Antibody Fv design against a DUF4176 domain-containing protein from Bacillota

Target sequence: MKSIGSIVYLADGNQKIMIINVGPVVEKDGKEYYFDYTGCIYPEGVNPEQVYYFNNEDIDEVIFDGYLDDDGKRLIELFTNWKNNKNKKIEKGNVEEFNNSIPRKKGWGFEW

Starting Fv, numbered sequentially along each chain: VH: QVQLQESGPGLVKPSETLSLTCTVSGYSITSKDRWNWIRQPFGKGLEWMGYINYKGRTRFNPSLKNRVTISRDTSKNQFSLKLSSVTAADTAVYYCARFSYRTPLDYWGQGTTVTVSS VL: DIQMTQSPSSLSASVGDRVTITCRASQDISGHLNWYQQKPGKAPKLLIYYASRLQSGVPSRFSGSGSGTDYTFTISSLQPEDIATYFCQQDLKVPYTFGGGTKLEIK

This is the structural model for those sequences.
Amino acid sequence: MKSIGSIVYLADGNQKIMIINVGPVVEKDGKEYYFDYTGCIYPEGVNPEQVYYFNNEDIDEVIFDGYLDDDGKRLIELFTNWKNNKNKKIEKGNVEEFNNSIPRKKGWGFEW
Amino acid sequence: QVQLQESGPGLVKPSETLSLTCTVSGYSITSKDRWNWIRQPFGKGLEWMGYINYKGRTRFNPSLKNRVTISRDTSKNQFSLKLSSVTAADTAVYYCARFSYRTPLDYWGQGTTVTVSS
Amino acid sequence: DIQMTQSPSSLSASVGDRVTITCRASQDISGHLNWYQQKPGKAPKLLIYYASRLQSGVPSRFSGSGSGTDYTFTISSLQPEDIATYFCQQDLKVPYTFGGGTKLEIK
Repeated sequence: MKSIGSIVYLADGNQKIMIINVGPVVEKDGKEYYFDYTGCIYPEGVNPEQVYYFNNEDIDEVIFDGYLDDDGKRLIELFTNWKNNKNKKIEKGNVEEFNNSIPRKKGWGFEW
Repeated sequence: QVQLQESGPGLVKPSETLSLTCTVSGYSITSKDRWNWIRQPFGKGLEWMGYINYKGRTRFNPSLKNRVTISRDTSKNQFSLKLSSVTAADTAVYYCARFSYRTPLDYWGQGTTVTVSS
Repeated sequence: DIQMTQSPSSLSASVGDRVTITCRASQDISGHLNWYQQKPGKAPKLLIYYASRLQSGVPSRFSGSGSGTDYTFTISSLQPEDIATYFCQQDLKVPYTFGGGTKLEIK
């Protein structure tokens, strides 16, 4: 698994994506799903209407490995252990079935 | 230093399969990047056909209606195109090209002409 | 798929002229727009990427600008060796798509 701050390309895109979260849980149609990552567009940063949820298998290339220390390794280990627990109730999301991030709203977004 | 060269038959009969190979020198196709096929009918625009990336993942232009296959032989540092059920409309110059994440489509082969004719 | 509309399709200009070619995408491509030069019988050559970044070894008379859906390629002072066909291309997402090209000739 990749650390927060890693910059990647996803399989179908040429947008640089920075990893900003590990193990997000996202709701769709009343059901919860988990992903390996949340990402935002690099270098623009977080836009709540343009966040991406994806998994290790969706990464096409790693451009930059983010900062990783013992705290980061512990977080990844905790999520990996949770992910491999056969008693968990939350299923892994699929990028193709979980289209698009949060819908874009007119007049709502980060302006700089 | 990176060089790409297309090779394959210049003449293909209608309904048969067009098969081309791109030989890459000066850079390993398993190191990084996307390895693309792009074609150009004479005097016309360019059409991206698909790629195979450094991990072996492929993506294809939907306009080619699943007629395209791209594969690789990593021991020879080559990647190949197959286009099935060709017609005269597939007559074009075929290019292989590298998509680098720093500078997209920065290295191209010289191109090879394929004519589809009875 | 993202459609690229390039204009003009052909252009005739004199040495020393400023030349401008435009490219419009059917949707916002956020600067993921490249420009290529193609001389007869040759493969395309990358000139400009990410709308405005000049490829290494490309003369400074070539430039690009634009954002969103509208992009412009400029030759500040046309030289005889600039006779070619020029293409724009989006690389935001697959399938990568090209403009129809602009054939540039010297008067």

All structures and binding outcomes here come from computational prediction, and none has been measured.

The first trial puts tyrosine in place of heavy-chain Phe99, in CDR-H3. The starting design, which serves as the baseline, has no reliable predicted position on the target, so Phe99 has no contacts to assign. The variant underperforms in silico. Its position is just as uncertain, leaving the cost of the added hydroxyl unexplained.

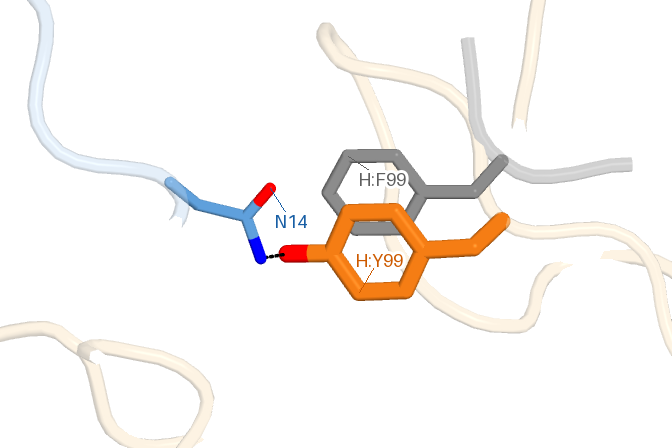
Tyrosine in place of heavy-chain Phe99 near target Asn14, with the old side chain gray, the new one orange and target residues blue. Here and below, any dashes link polar atoms that lie close in one sampled model; the text goes by what most predictions agree on, which may be fewer bonds.

The second trial tests aspartate in place of heavy-chain Tyr54, a CDR-H2 residue with no established partner. Computed binding goes down. A large aromatic ring has become a short acid, but the complex is too poorly defined to show why that matters.

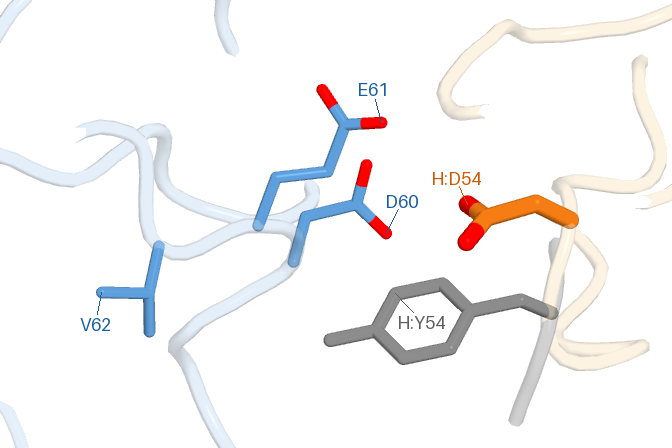
Aspartate in place of heavy-chain Tyr54, with target Asp60, Glu61 and Val62.

Next comes asparagine in place of light-chain Leu92, in CDR-L3, whose contacts are also unknown. This change is expected to hurt. The polar amide brings no settled binding mode, and the change is dropped.

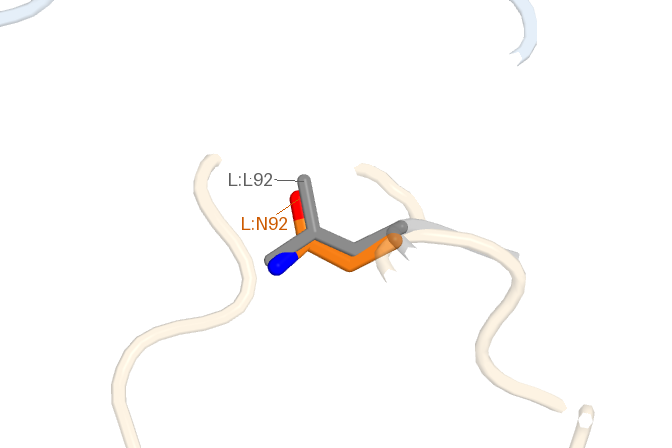
Asparagine in place of light-chain Leu92, old binder overlaid on the new pose, with no target residue close enough to draw.

The fourth trial has arginine in place of the neighboring light-chain Lys93, again without assignable contacts. Predicted affinity is about the same. Keeping a long, positive side chain may simply alter little, and the baseline retains lysine.

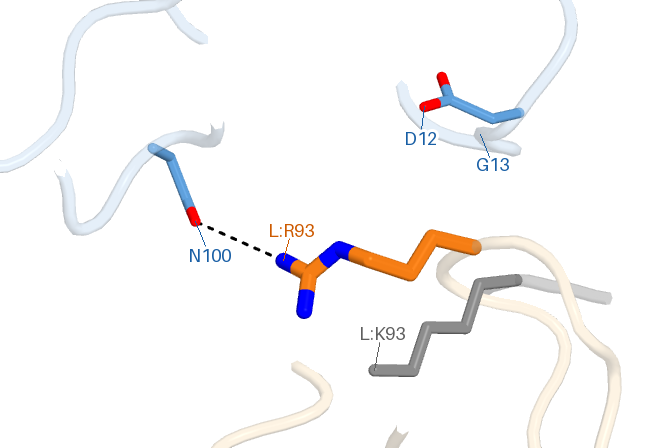
Arginine in place of light-chain Lys93, with target Asp12, Gly13 and Asn100.

The fifth trial introduces tryptophan in place of light-chain His32, a CDR-L1 residue with no known partner. The result is a poorer predicted binder. The larger ring leaves the docking unresolved, so no contact accounts for the loss.

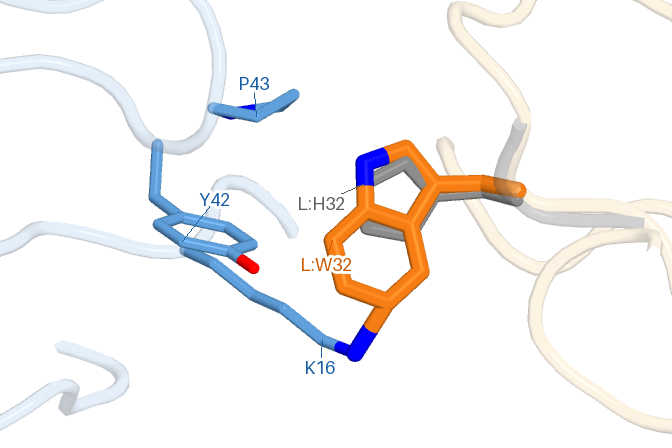
Tryptophan in place of light-chain His32, old binder overlaid on the new pose, with target Lys16, Tyr42 and Pro43.

The sixth trial pairs serine in place of heavy-chain Arg34, in CDR-H1, with phenylalanine in place of light-chain Tyr50, in CDR-L2. Neither original residue has dependable contacts. Predicted affinity falls. The Fv loses a positive charge and a hydroxyl while its placement stays uncertain, and either loss could be responsible.

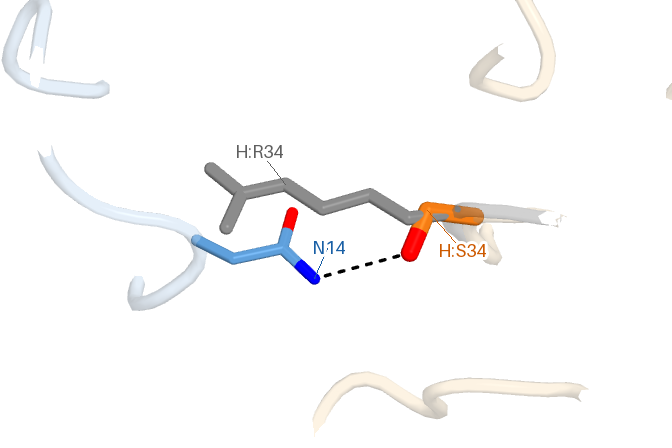
Serine in place of heavy-chain Arg34, old binder overlaid on the new pose, with target Asn14.

The seventh trial combines tyrosine in place of heavy-chain Asn53, in CDR-H2, with lysine in place of heavy-chain Tyr101, in CDR-H3. What the old residues touch is undetermined. The pair underperforms in silico. No trustworthy interface emerges, and the two effects cannot be separated.

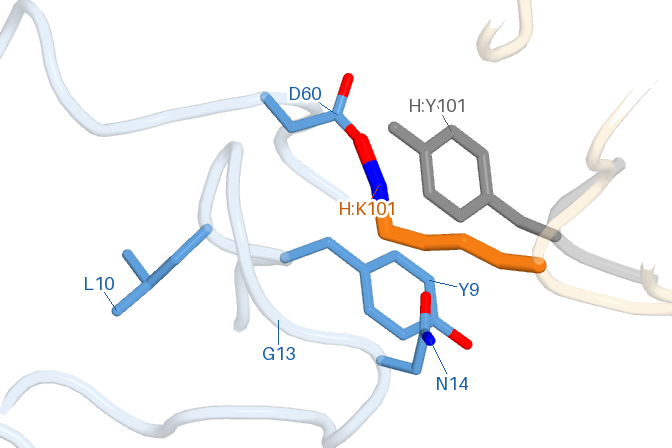
Lysine in place of heavy-chain Tyr101, old binder overlaid on the new pose, with target Tyr9, Leu10, Gly13, Asn14 and Asp60.

The eighth trial uses asparagine in place of light-chain His32 and leucine in place of light-chain Asp91, in CDR-L3, both lacking defined partners. Together they are expected to hurt. The model again cannot place the Fv with confidence, so the reason is unclear.

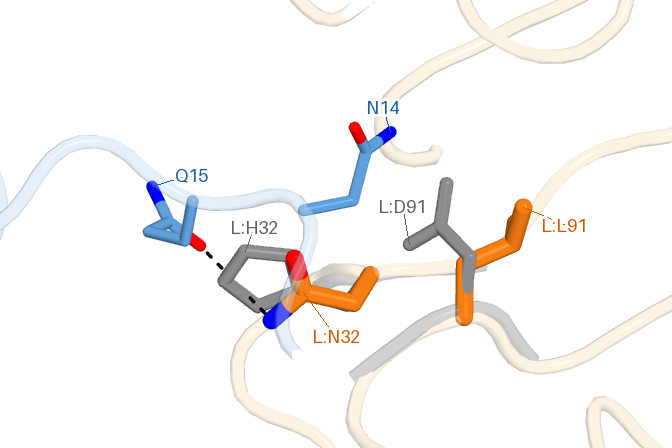
Asparagine in place of light-chain His32 and leucine in place of light-chain Asp91, old binder overlaid on the new pose, with target Asn14 and Gln15.

The ninth trial tries glutamate in place of heavy-chain Tyr54, whose contacts remain unknown. Computed binding is essentially level, and the starting design stays the baseline. The docking is still unsettled. Since aspartate scores lower here and glutamate does not, negative charge alone seems an insufficient explanation for the earlier result.

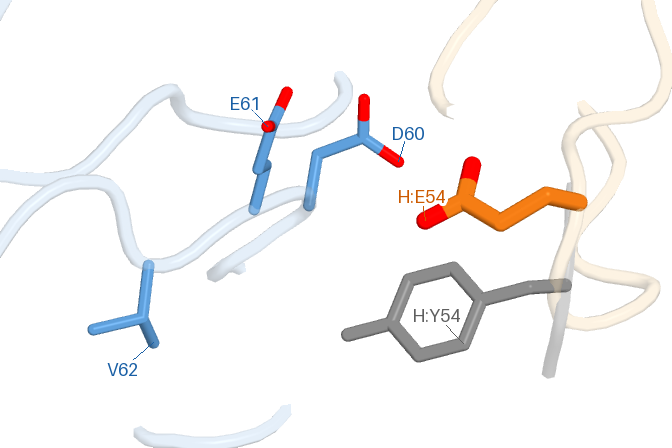
Glutamate in place of heavy-chain Tyr54, with target Asp60, Glu61 and Val62.

The tenth trial brings phenylalanine in place of light-chain His32 and leucine in place of light-chain Val94, in CDR-L3. Neither old residue has an established contact. The variant outperforms the baseline in silico, and both changes are carried forward. The Fv now takes a defined position against a target loop. Light-chain Phe32 rests against target Asn14 and Gln15, while light-chain Leu94 lies against target Asp12, with a hydrogen bond joining their backbones. A flat nonpolar ring can cover amide side chains, and leucine reaches farther than valine, so a closer fit to the loop is a plausible reason. Neither change can be credited alone.

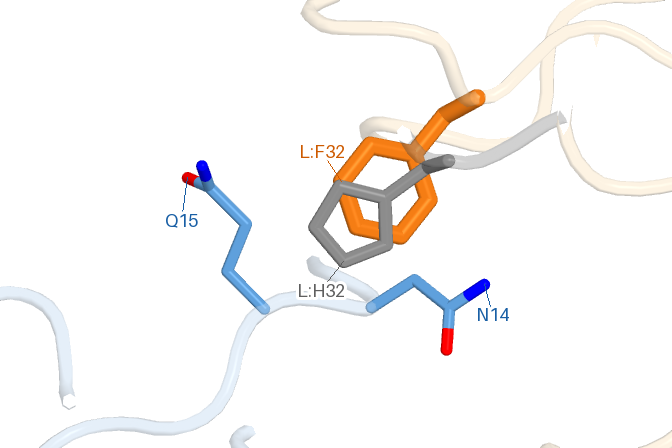
Phenylalanine in place of light-chain His32, with target Asn14 and Gln15.

The eleventh trial sets aspartate in place of heavy-chain Tyr51, a CDR-H2 residue that hydrogen bonds to the backbone of target Ala11. Predicted affinity falls sharply, and the baseline keeps tyrosine. The variant loses its well-defined docking altogether. Aspartate is probably too short to reach the backbone as the tyrosine hydroxyl does, and it brings negative charge toward an acidic patch of the target.

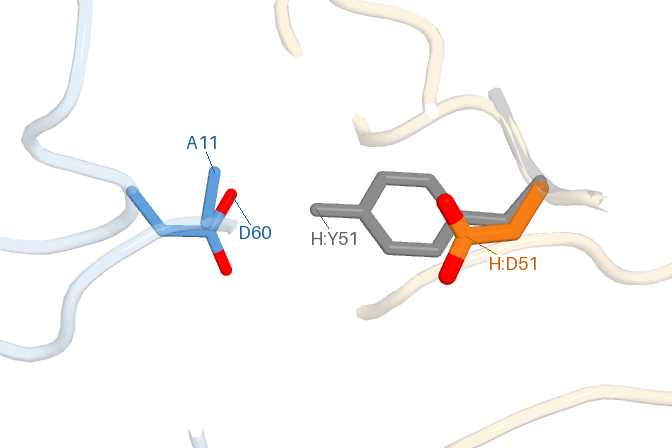
Aspartate in place of heavy-chain Tyr51, variant overlaid on the earlier pose, with target Ala11 and Asp60.

The twelfth trial places isoleucine in place of light-chain Phe32 and asparagine in place of light-chain Leu94. In the baseline, the phenylalanine covers target Asn14 and Gln15, and the leucine has packing and a backbone hydrogen bond with target Asp12. Computed binding goes down, so neither change is kept. The Fv shifts: light-chain Ile32 meets target Gln15 and Ile41, and light-chain Asn94 only grazes target Asp12. Heavy-chain Tyr101 loses its packing against target Asn14, and light-chain Leu92 loses both its backbone bond to Asn14 and its contact with Gln15. In exchange, heavy-chain Arg34 and Tyr54 gain hydrogen bonds to target Asn14 and Glu61, respectively, and heavy-chain Arg57 settles against target Ala11. These gains apparently do not make up for the looser hold on the loop, though either change could be the cause.

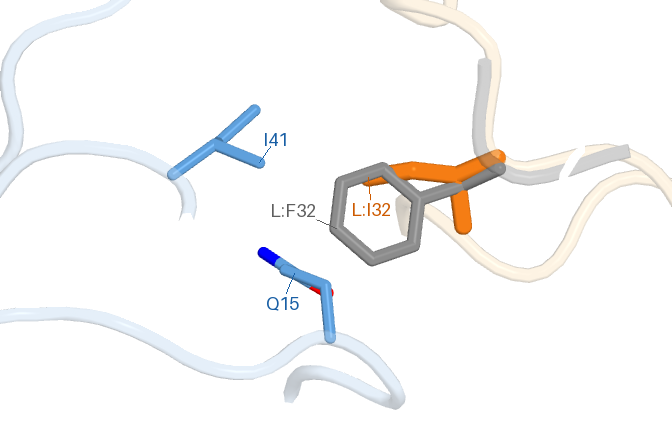
Isoleucine in place of light-chain Phe32, old binder overlaid on the new pose, with target Gln15 and Ile41.

The thirteenth trial takes histidine in place of heavy-chain Tyr101, which lies against target Tyr9 and Asn14 and hydrogen bonds to target Asp60. This variant is a better predicted binder and becomes the baseline. Histidine keeps the Tyr9 packing and the Asp60 bond, and now hydrogen bonds to Asn14. Next door, heavy-chain Arg102 gains a salt bridge with target Glu61. The smaller ring, whose nitrogens can donate and accept hydrogen bonds, likely suits this polar site while preserving aromatic contact.

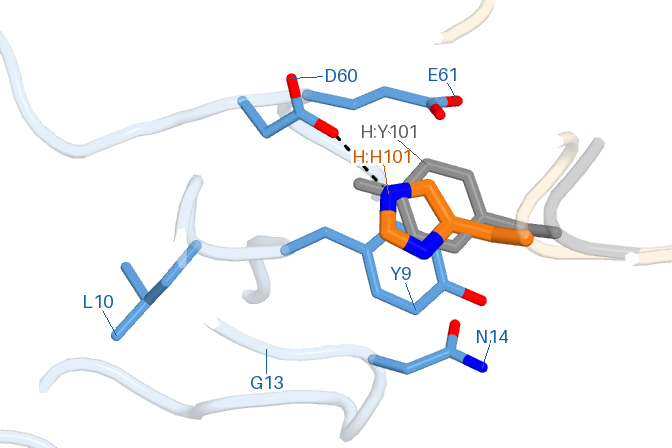
Histidine in place of heavy-chain Tyr101, with target Tyr9, Leu10, Gly13, Asn14, Asp60 and Glu61.

The fourteenth trial has phenylalanine in place of light-chain Tyr96, a CDR-L3 residue with no persistent contact with the target. Predicted affinity rises, and the change joins the baseline. Phenylalanine makes no lasting contact either, so the interface does not explain the gain. Removing the hydroxyl might improve packing within the Fv, but that is conjecture.

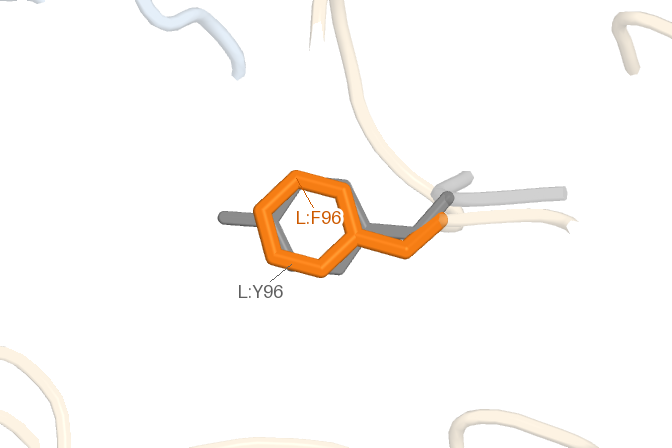
Phenylalanine in place of light-chain Tyr96, with no target residue close enough to draw.

The fifteenth trial joins histidine in place of heavy-chain Tyr51 with tryptophan in place of light-chain Phe32. The tyrosine hydrogen bonds to the backbone of target Ala11, and the phenylalanine rests on target Asn14 and Gln15. The variant underperforms in silico by a wide margin and is dropped. Heavy-chain His51 merely brushes Ala11, while light-chain Trp32 still covers Asn14 and Gln15. The lost backbone bond is a likely contributor, in line with the aspartate result at position 51. However, tryptophan at position 32 also fares poorly in the starting design and may share the blame.

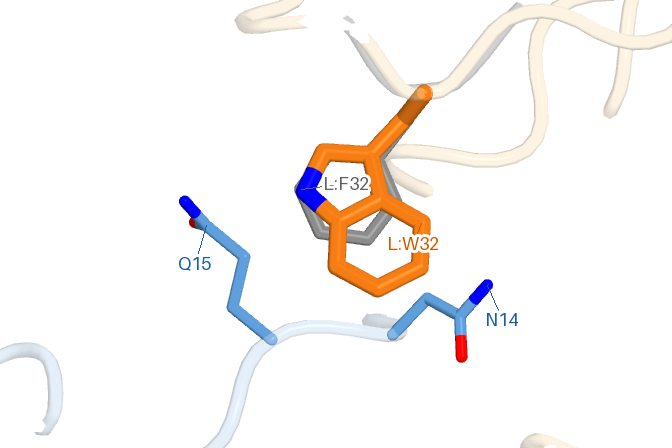
Tryptophan in place of light-chain Phe32, with target Asn14 and Gln15.

The best design overall is the baseline from the fourteenth trial, carrying heavy-chain His101 and light-chain Phe32, Leu94 and Phe96. It is a far better predicted binder than the starting design, with moderate confidence in its modelled interface.

Final sequences: VH: QVQLQESGPGLVKPSETLSLTCTVSGYSITSKDRWNWIRQPFGKGLEWMGYINYKGRTRFNPSLKNRVTISRDTSKNQFSLKLSSVTAADTAVYYCARFSHRTPLDYWGQGTTVTVSS VL: DIQMTQSPSSLSASVGDRVTITCRASQDISGFLNWYQQKPGKAPKLLIYYASRLQSGVPSRFSGSGSGTDYTFTISSLQPEDIATYFCQQDLKLPFTFGGGTKLEIK

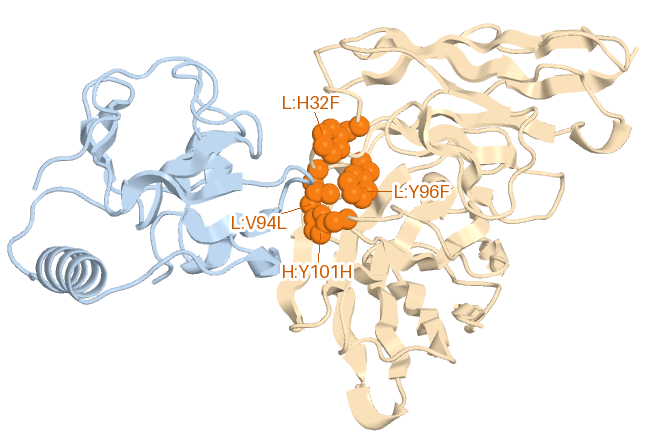
The final complex, with the target pale blue, the binder pale orange and side chains that differ from the start as orange spheres.

The predictions favor a binder that grips the target loop from Ala11 to Gln15 and offers positive charges and hydrogen bonds to the adjoining strand residues Asp60 and Glu61. On the light chain, they favor phenylalanine at 32 over target Asn14 and Gln15, together with leucine at 94 against target Asp12. Light-chain Asp91 and Leu92 add hydrogen bonds to Asn14, and phenylalanine is preferred at 96 without a steady contact. On the heavy chain, they favor tyrosine at 51 to reach the target Ala11 backbone, and histidine at 101 to link target Tyr9, Asn14 and Asp60. Heavy-chain Phe99 also rests on Asn14.

The remaining modelled contacts are largely polar, and most are not tested individually. Heavy-chain Lys32 and Arg102 form salt bridges with target Glu61, Arg59 with target Asp12, and Arg34 with target Asp60. Arg34 also bonds to the target backbone at Leu10, Ala11 and Gly13, while heavy-chain Asn53, Tyr54 and Arg57 hydrogen bond to the target at Ile59 and Asp60. The predictions argue most strongly against shorter side chains at heavy-chain 51. They also disfavor isoleucine at light-chain 32 paired with asparagine at 94 and, on weaker evidence from the unsettled starting design, tryptophan at light-chain 32, asparagine at light-chain 92, aspartate at heavy-chain 54 and tyrosine at heavy-chain 99.